# Designing a minibinder against HpxZ

The target is the oxalurate catabolism protein HpxZ from Actinoplanes.

Target sequence: MEIDRPDVIAEVGAAFEAYERALVANDVEAILGFFAPRALRYGIADQQAGIEEQAEWRLAQGGLPPGRRLKDTDIQAYGVSTAIVTTLFGYPGSDVLGRQSQTWVRLPEGWRIVHAHVSEPSA

Starting binder sequence: SRRAFRRRMRRLMLAFHRFIRKEKLEPDPEVQKFKKDFASSDFDSPAERRRFERKFRAHQRRYERIARRQR

Computed backbone of the complex, before any changes:
């Protein structure tokens, strides 16, 4: 198994950047297109099992606050079809950084998130 | 059935969200509450399903009018 092949890193990086643009735009259908149908997402105070639950959840809330910034984004690739993307994220007016972890796999239709976890430090 | 209603209404709400974004509009507090009500409702009764769909159509028509005025 090759680890961190540059071409795999580049592909996942492009997919992750497109996902983040959709997220910032609150383009719900585009966001959902980056998830595998059965993907489990654990949010800060919520969870969705599969894209149908995620669709209803994203429709129920507003978009992200303005000014989302990422810090220390990292991609690890294991072989040609599996990658982990992690990043910190923050907003203006707060020193609290959230944490986002995603497992990406290459499916026939393209790179897709199969699991996502988002957390914030307590206190 | 409530499952079929939920699937159909989800599709309609996704299309409505796409329309609002395409027209560069914002969901107001009433639409945001409506979306939250969808996520939290079980839709066990036909009457509840009919009331919810009527509310959706009212929001849809209102936003269609707003979009026409901006053109």
């Amino acid at each position: 198994m090759e680890i961190d092949r540059p071409d795999v890193i580049a592909e996942v990086g492009a997919a992750f950047e497109a996902y983040e643009r959709a997220l910032v735009a609150n383009d719900v259908e585009a966001i959902l297109g980056f998830f595998a149908p059965r993907a489990l997402r654990y949010g800060i105070a919520d969870q969705q099992a599969g894209i149908e639950e995620q669709a209803e959840w994203r429709l129920a809330q507003g978009g992200l606050p303005p000014g989302r910034r990422l810090k220390d984004t990292d991609i690890q690739a294991y072989g040609v079809s599996t990658a982990i993307v992690t990043t910190l994220f923050g907003y203006p007016g707060s020193d609290v950084l959230g944490r986002q972890s995603q497992t990406w796999v290459r499916l026939p239709e393209g790179w897709r998130i199969v699991h996502a976890h988002v957390s914030e430090p307590s206190a | 059935s409530r499952r079929a209603f939920r699937r159909r209404m989800r599709r309609l709400m996704l299309a409505f969200h796409r329309f609002i974004r395409k027209e560069k509009l914002e969901p107001d507090p009433e639409v945001q509450k409506f979306k939250k009500d969808f996520a939290s409702s079980d839709f066990d009764s036909p009457a509840e399903r009919r009331r919810f769909e009527r509310k959706f159509r009212a929001h849809q028509r209102r936003y269609e009018r707003i979009a026409r005025r901006q053109r």

None of these binders has been made or tested, and all structures and binding effects are predictions.

## The two contacting helices

What happens when the starting binder takes R21K, K35E and F38W together? R21, on helix 1, forms a salt bridge with target D27 and a hydrogen bond to the backbone of target A25. On helix 2, K35 lies against target L59 and F38 against target E56.

The candidate ranks far worse and has no reliable placement on the target. The damage cannot be assigned to any one mutation, and the starting design remains the parent sequence.

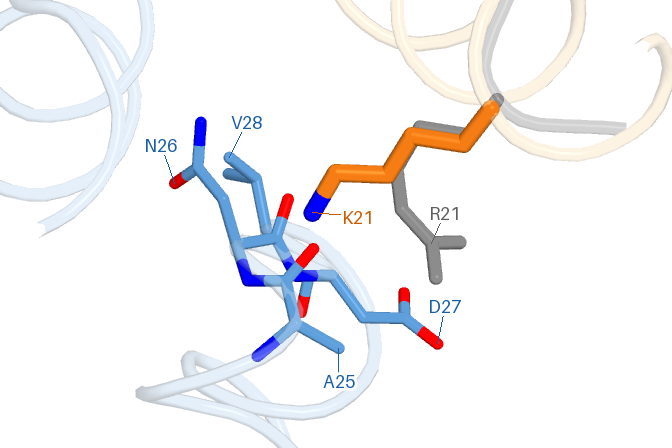
R21K overlaid on the parent's pose near target A25, N26, D27 and V28, with the old side chain gray, the new one orange and target residues blue. Dashes in these pictures mark polar contacts in a single prediction; the text counts only contacts that most of the models share.

Does P29A matter, given that this proline in the binder's helix 2 has no lasting contact with the target?

It does: predicted binding is greatly reduced, and the binder's position becomes uncertain. Contacts do not explain this. Proline restricts the backbone, so it may help set the shape of helix 2.

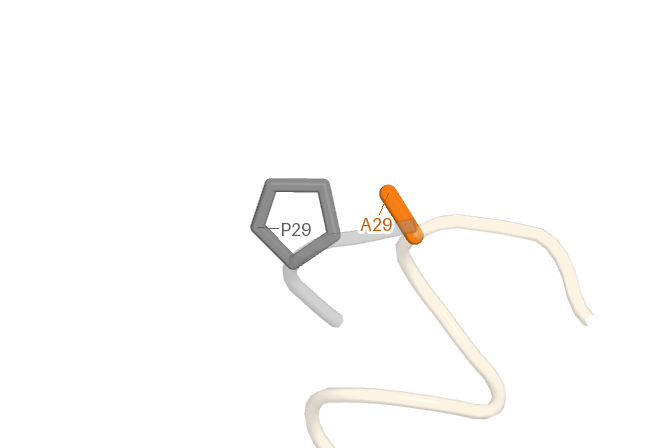
P29A, with no target residue close enough to draw.

How does the binder respond to R18A, K36G and F38Y? In the parent sequence, R18 pairs with target E29, K36 touches target A60, and F38 meets target E56.

The candidate ranks far worse, with no dependable bound arrangement. Alanine cannot keep the salt bridge, glycine tends to loosen helices, and tyrosine adds a hydroxyl. Any of these could contribute.

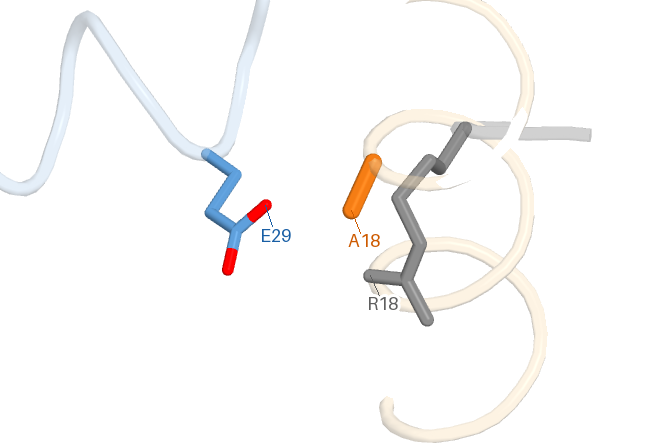
R18A beside target E29.

What follows from R10D, L14K and K35Y? Binder R10 rests against target E52 and E56, forming a salt bridge with the latter. L14 sits among target V28, E29 and L59, and K35 also reaches that leucine.

These mutations are predicted to diminish binding sharply, and no clear complex emerges. Plausibly, aspartate is repelled by the target's glutamates while lysine brings charge into a largely nonpolar contact, though neither is tried alone.

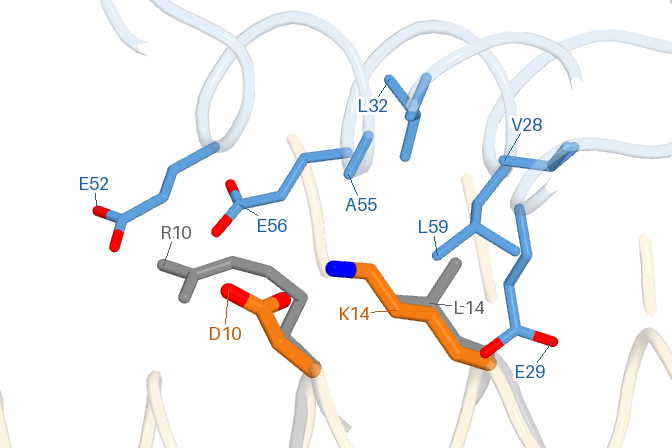
L14K and R10D overlaid on the parent's pose, with target V28, E29, L32, E52, A55, E56 and L59.

What if R21A, K35F and K36L replace three positive side chains with nonpolar ones? Binder R21 holds target D27 and the A25 backbone, while the lysines lie against target L59 and A60.

Predicted binding is about unchanged, and the parent sequence stays. A21 loses the arginine's contacts, but F35 and L36 keep the lysines' partners. Binder M13 now meets target L59, L14 reaches target L32, and H17 trades its hydrogen bond to target N26 for simple packing. The lysines probably contribute through their hydrocarbon stems, and R21 is either dispensable or compensated here.

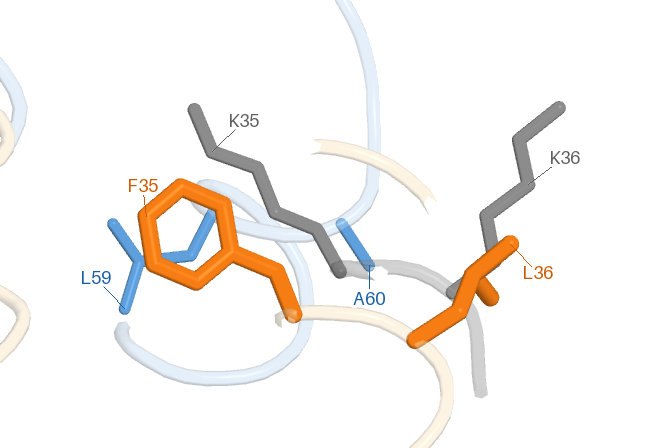
K35F and K36L beside target L59 and A60.

## Around the target's acidic side chains

What does R6H do to a binder whose R6 forms a salt bridge with target E56?

This single mutation ranks far worse, leaving the docking unresolved. Histidine is shorter than arginine and mostly uncharged at neutral pH, so it likely lacks both the reach and the charge to pair with the glutamate.

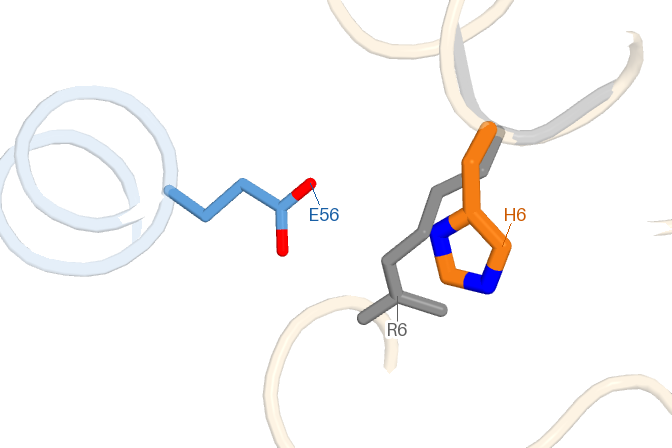
R6H overlaid on the parent's pose near target E56.

How does H17N fare? Binder H17 hydrogen-bonds to the backbone of target N26 and touches target V28 and L59.

The candidate ranks about level with the parent sequence and is not adopted. N17 retains only the contact with L59, which suggests that the histidine's ring and hydrogen bond add little overall.

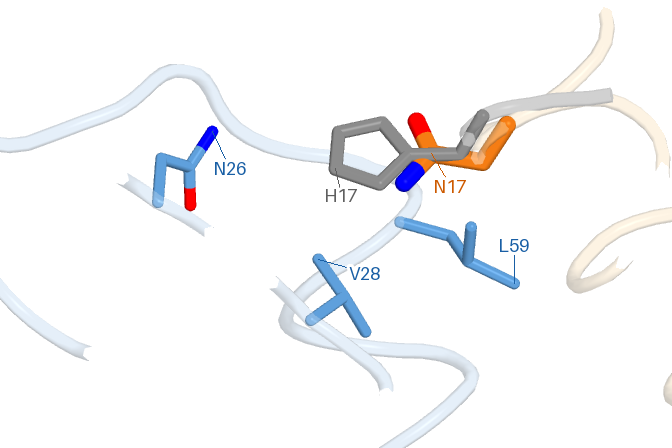
H17N with target N26, V28 and L59.

What comes of combining R18Y, R21E and F38A? The two binder arginines pair with target E29 and D27 respectively, and F38 leans on target E56.

Predicted binding falls steeply, and the binder finds no well-defined seat. Both salt bridges become impossible, a negative charge may now face target D27, and the phenyl ring is gone, so there are several likely causes.

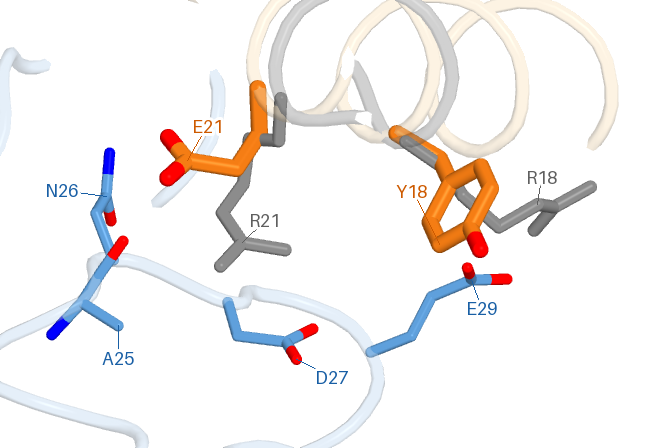
R18Y and R21E overlaid on the parent's pose, with target A25, N26, D27 and E29.

Where do the branched, nonpolar side chains of R6L, R18L and F38I lead? Binder R6 and R18 form salt bridges with target E56 and E29, and F38 also contacts E56.

The candidate ranks far worse, without a trustworthy model of the complex. Leucine suits helices but offers a carboxylate no polar partner. That reading agrees with R6H, although the other two mutations may share the blame.

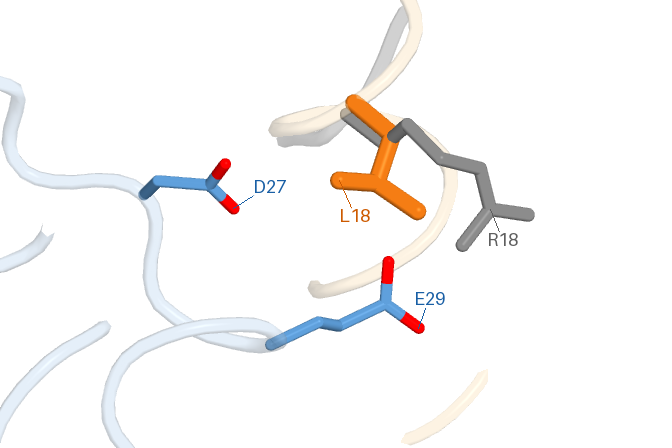
R18L overlaid on the parent's pose near target D27 and E29.

What does F38Y do alone, adding just a hydroxyl to the ring that lies against target E56?

It is predicted to diminish binding greatly, and the new contacts cannot be established. The hydroxyl may crowd its surroundings or be costly to bury, either at the interface or within the binder. This mutation could by itself account for the earlier result with R18A and K36G.

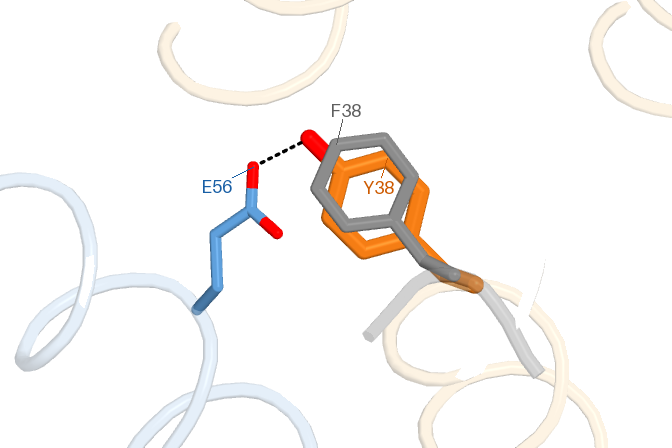
F38Y beside target E56.

How do R10K, R21W and K36R compare with the parent sequence? There, R10 engages target E52 and E56, R21 engages target A25 and D27, and K36 touches target A60.

They rank far worse, and the binding geometry is unclear. Positions 10 and 36 stay positive, so keeping those charges is not sufficient. Arginine's broad, hydrogen-bonding tip may matter at 10, or one of the larger replacements may fit poorly.

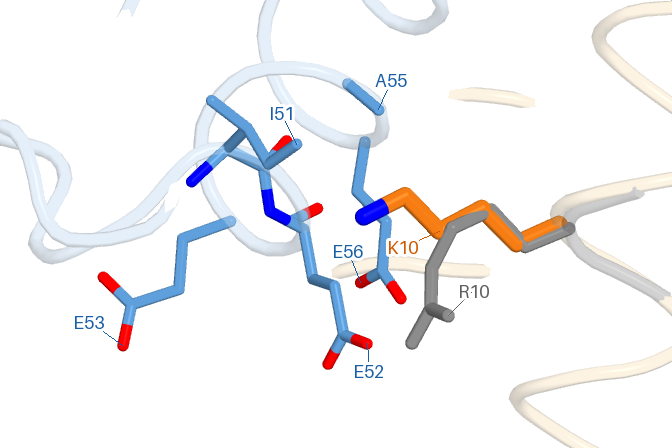
R10K overlaid on the parent's pose, with target I51, E52, E53, A55 and E56.

And what of F38E, which puts an acid in place of the ring beside target E56?

Predicted binding is much reduced, with no settled position for the binder. Repulsion between the glutamates is possible, but neutral tyrosine also fares badly. A need for phenylalanine's nonpolar shape would explain both.

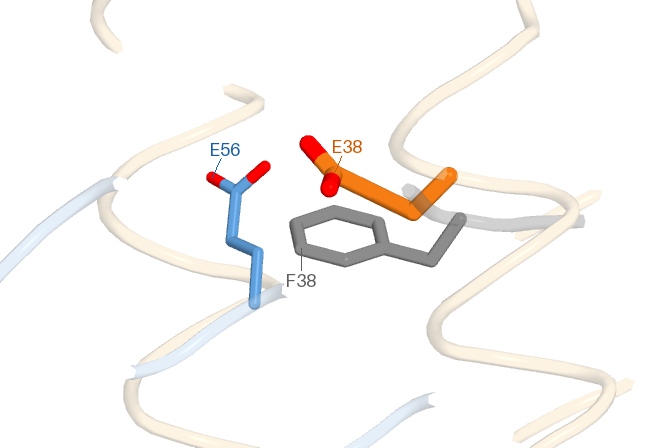
F38E overlaid on the parent's pose near target E56.

## The patch at target L59 and A60, and positions outside the interface

What happens when H17N returns alongside E26P and K35A? Binder H17 contacts target N26, V28 and L59, and K35 also touches L59. Binder E26 sits in a loop with no persistent target partner.

The combination is predicted to boost binding greatly and becomes the parent sequence. N17 touches target L59, A35 fits against target L59 and A60, and P26 stays off the interface. Binder M13 gains contact with L59, and binder Q32 hydrogen-bonds to the A60 backbone.

Alanine may let helix 2 settle closer, while proline may stiffen the loop. Since H17N alone changes little, the gain probably requires at least one of the other mutations, but neither is isolated.

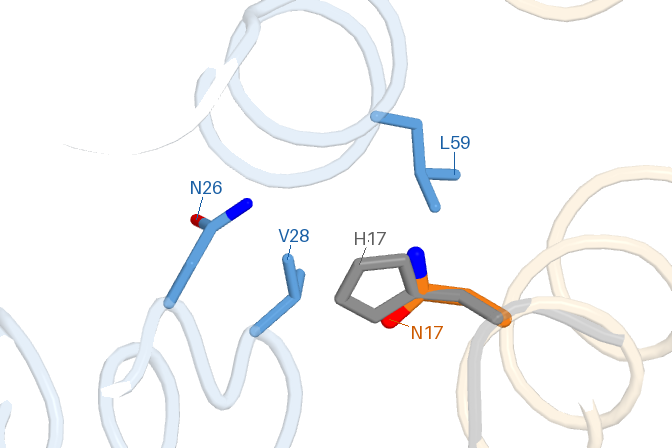
H17N with target N26, V28 and L59.

How does this new parent sequence take R11K, P29A and R69A? The original residues sit on binder helices 1, 2 and 3 respectively, and none consistently touches the target.

The candidate ranks far worse and cannot be placed with confidence. P29A is the leading suspect because it has a similar effect alone in the starting design, though the arginine mutations are not cleared.

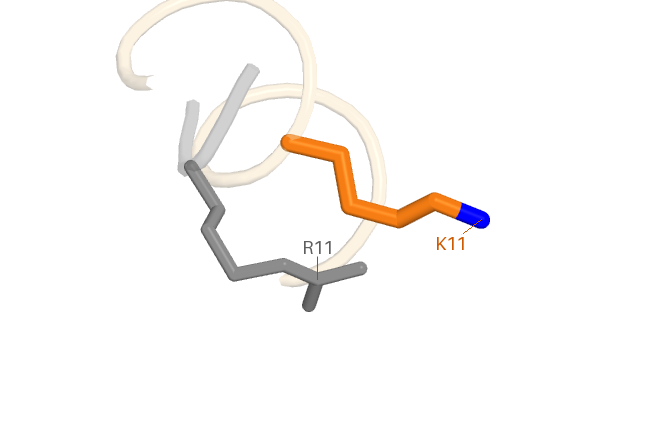
R11K overlaid on the parent's pose, with no target residue near enough to draw.

Does L12E make a difference, at a helix 1 position with no regular target contact?

Yes, it ranks worse. E12 also stays off the target, but binder M13 loses its contact with target L59 and Q32 its hydrogen bond to target A60. The leucine may support the helix packing that positions those residues.

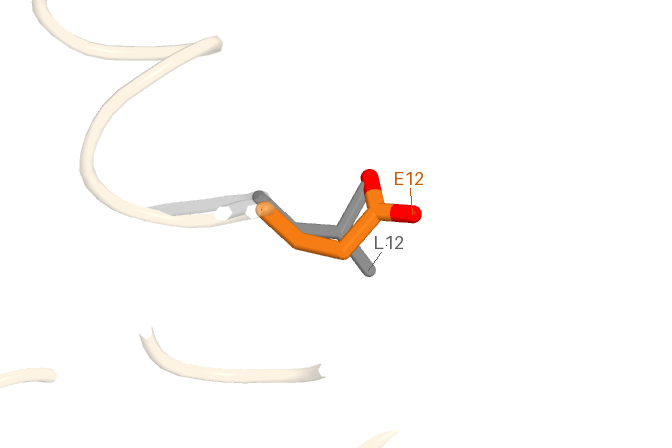
L12E, with no target residue within drawing range.

## Along helix 1 and its neighbors on helix 2

What is the effect of R10I, R21A and A39S? In the current parent sequence, R10 forms salt bridges with target E52 and E56 and lies against A55. R21 pairs with target D27, while A39 only grazes target E56.

Predicted binding drops heavily, and no convincing complex forms. Because R21A is tolerated in an earlier combination, suspicion falls on R10I, which cannot pair with either glutamate. The surrounding sequence differs, however, so this remains an inference.

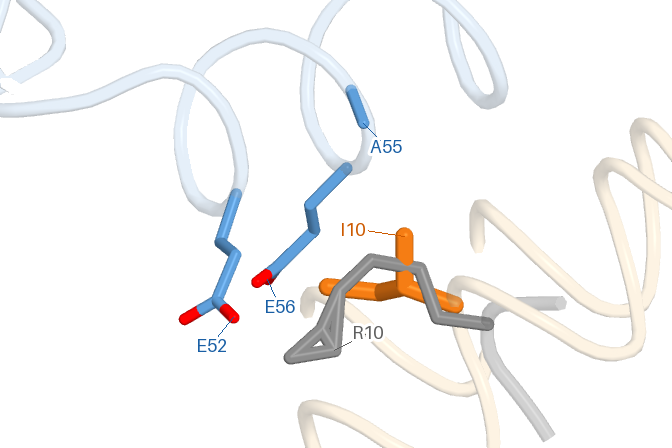
R10I with target E52, A55 and E56.

How do N17Y, R21K and Q32E play out? Binder N17 touches target L59, R21 pairs with target D27, and Q32 hydrogen-bonds to the backbone of target A60.

This candidate ranks far worse, with its orientation on the target in doubt. Tyrosine may be too large where histidine and asparagine both fit, and lysine has less reach than arginine. Charged glutamate, unlike glutamine, cannot donate a side-chain hydrogen bond to a backbone carbonyl.

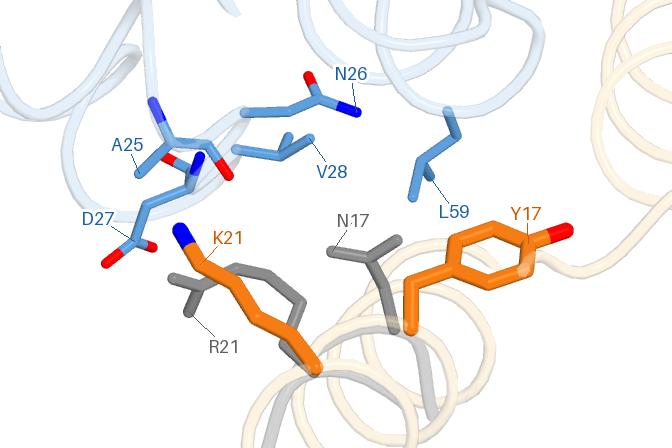
N17Y and R21K overlaid on the parent's pose, with target A25, N26, D27, V28 and L59.

What about R10A, R21I and A39N? Again, R10 spans target E52, A55 and E56, R21 pairs with target D27, and A39 makes only glancing contact with target E56.

The set is predicted to diminish binding severely and yields no reliable contacts. Every candidate that replaces R10 fares badly, which suggests a need for arginine there, although each carries other mutations too.

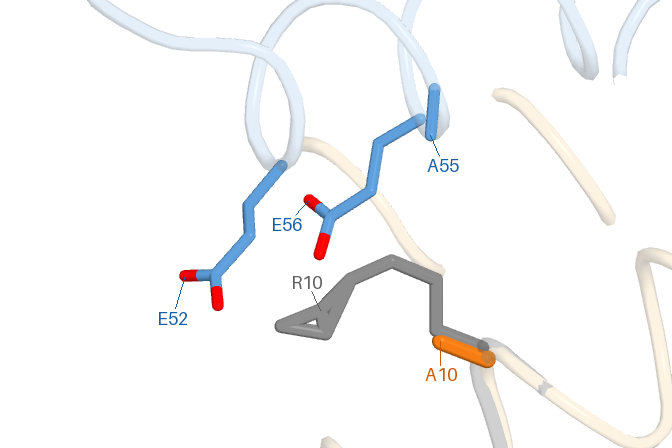
R10A overlaid on the parent's pose near target E52, A55 and E56.

What does the charge reversal K22E do, at a helix 1 residue with no stable partner on the target?

Predicted binding is improved, and the candidate becomes the parent sequence. E22 has no stable target partner either, so contacts do not explain the gain. Glutamate may ease repulsion along this arginine-rich helix, perhaps by pairing with binder R18 one turn away.

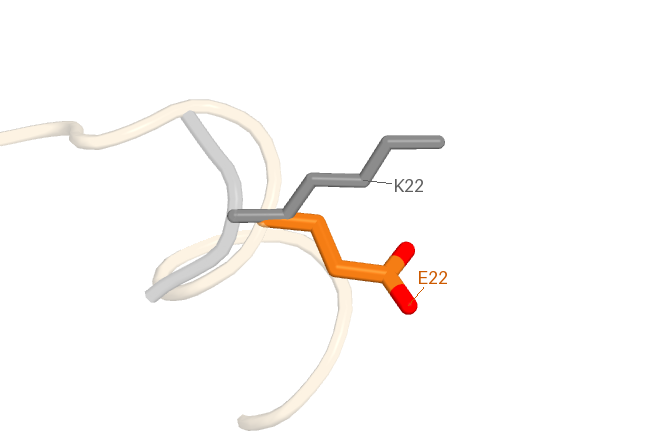
K22E, with no target residue close enough to show.

## The whole interface

The best design carries H17N, K22E, E26P and K35A. It ranks far better than the start, and its interface is predicted with confidence.

Final binder sequence: SRRAFRRRMRRLMLAFNRFIREEKLPPDPEVQKFAKDFASSDFDSPAERRRFERKFRAHQRRYERIARRQR

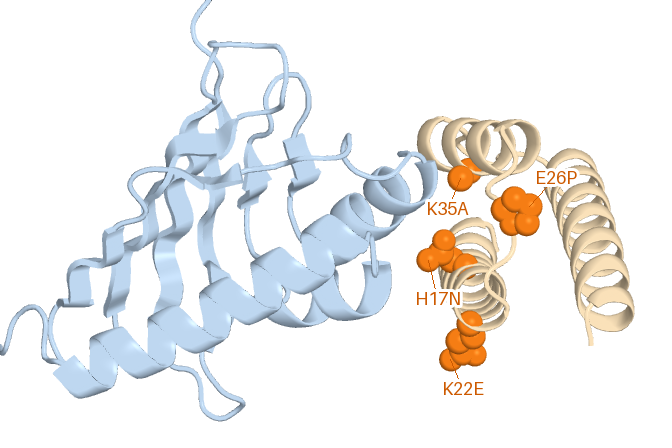
The final complex, with the target pale blue, the binder pale orange and side chains that differ from the start as orange spheres.

The predictions favor arginines on helix 1 facing the target's acids: binder R6 with target E56, R10 with E52 and E56, R18 with E29, and R21 with D27. The evidence is most direct for R6, while R21 can be spared in at least one combination.

Around target L59, they favor nonpolar contact from binder M13 and L14, with asparagine or histidine at 17. On helix 2, the best design sets a small A35 against target L59 and A60, K36 against A60, and Q32 within hydrogen-bonding reach of the A60 backbone. Phenylalanine is preferred at binder position 38, beside target E56.

Away from the contacts, the predictions favor keeping binder P29 and L12 and adding E22, with P26 supported only as part of a combination. They argue against replacing R6 or R10, making position 38 polar and, less directly, placing acids opposite the target's acids or a charge at position 14.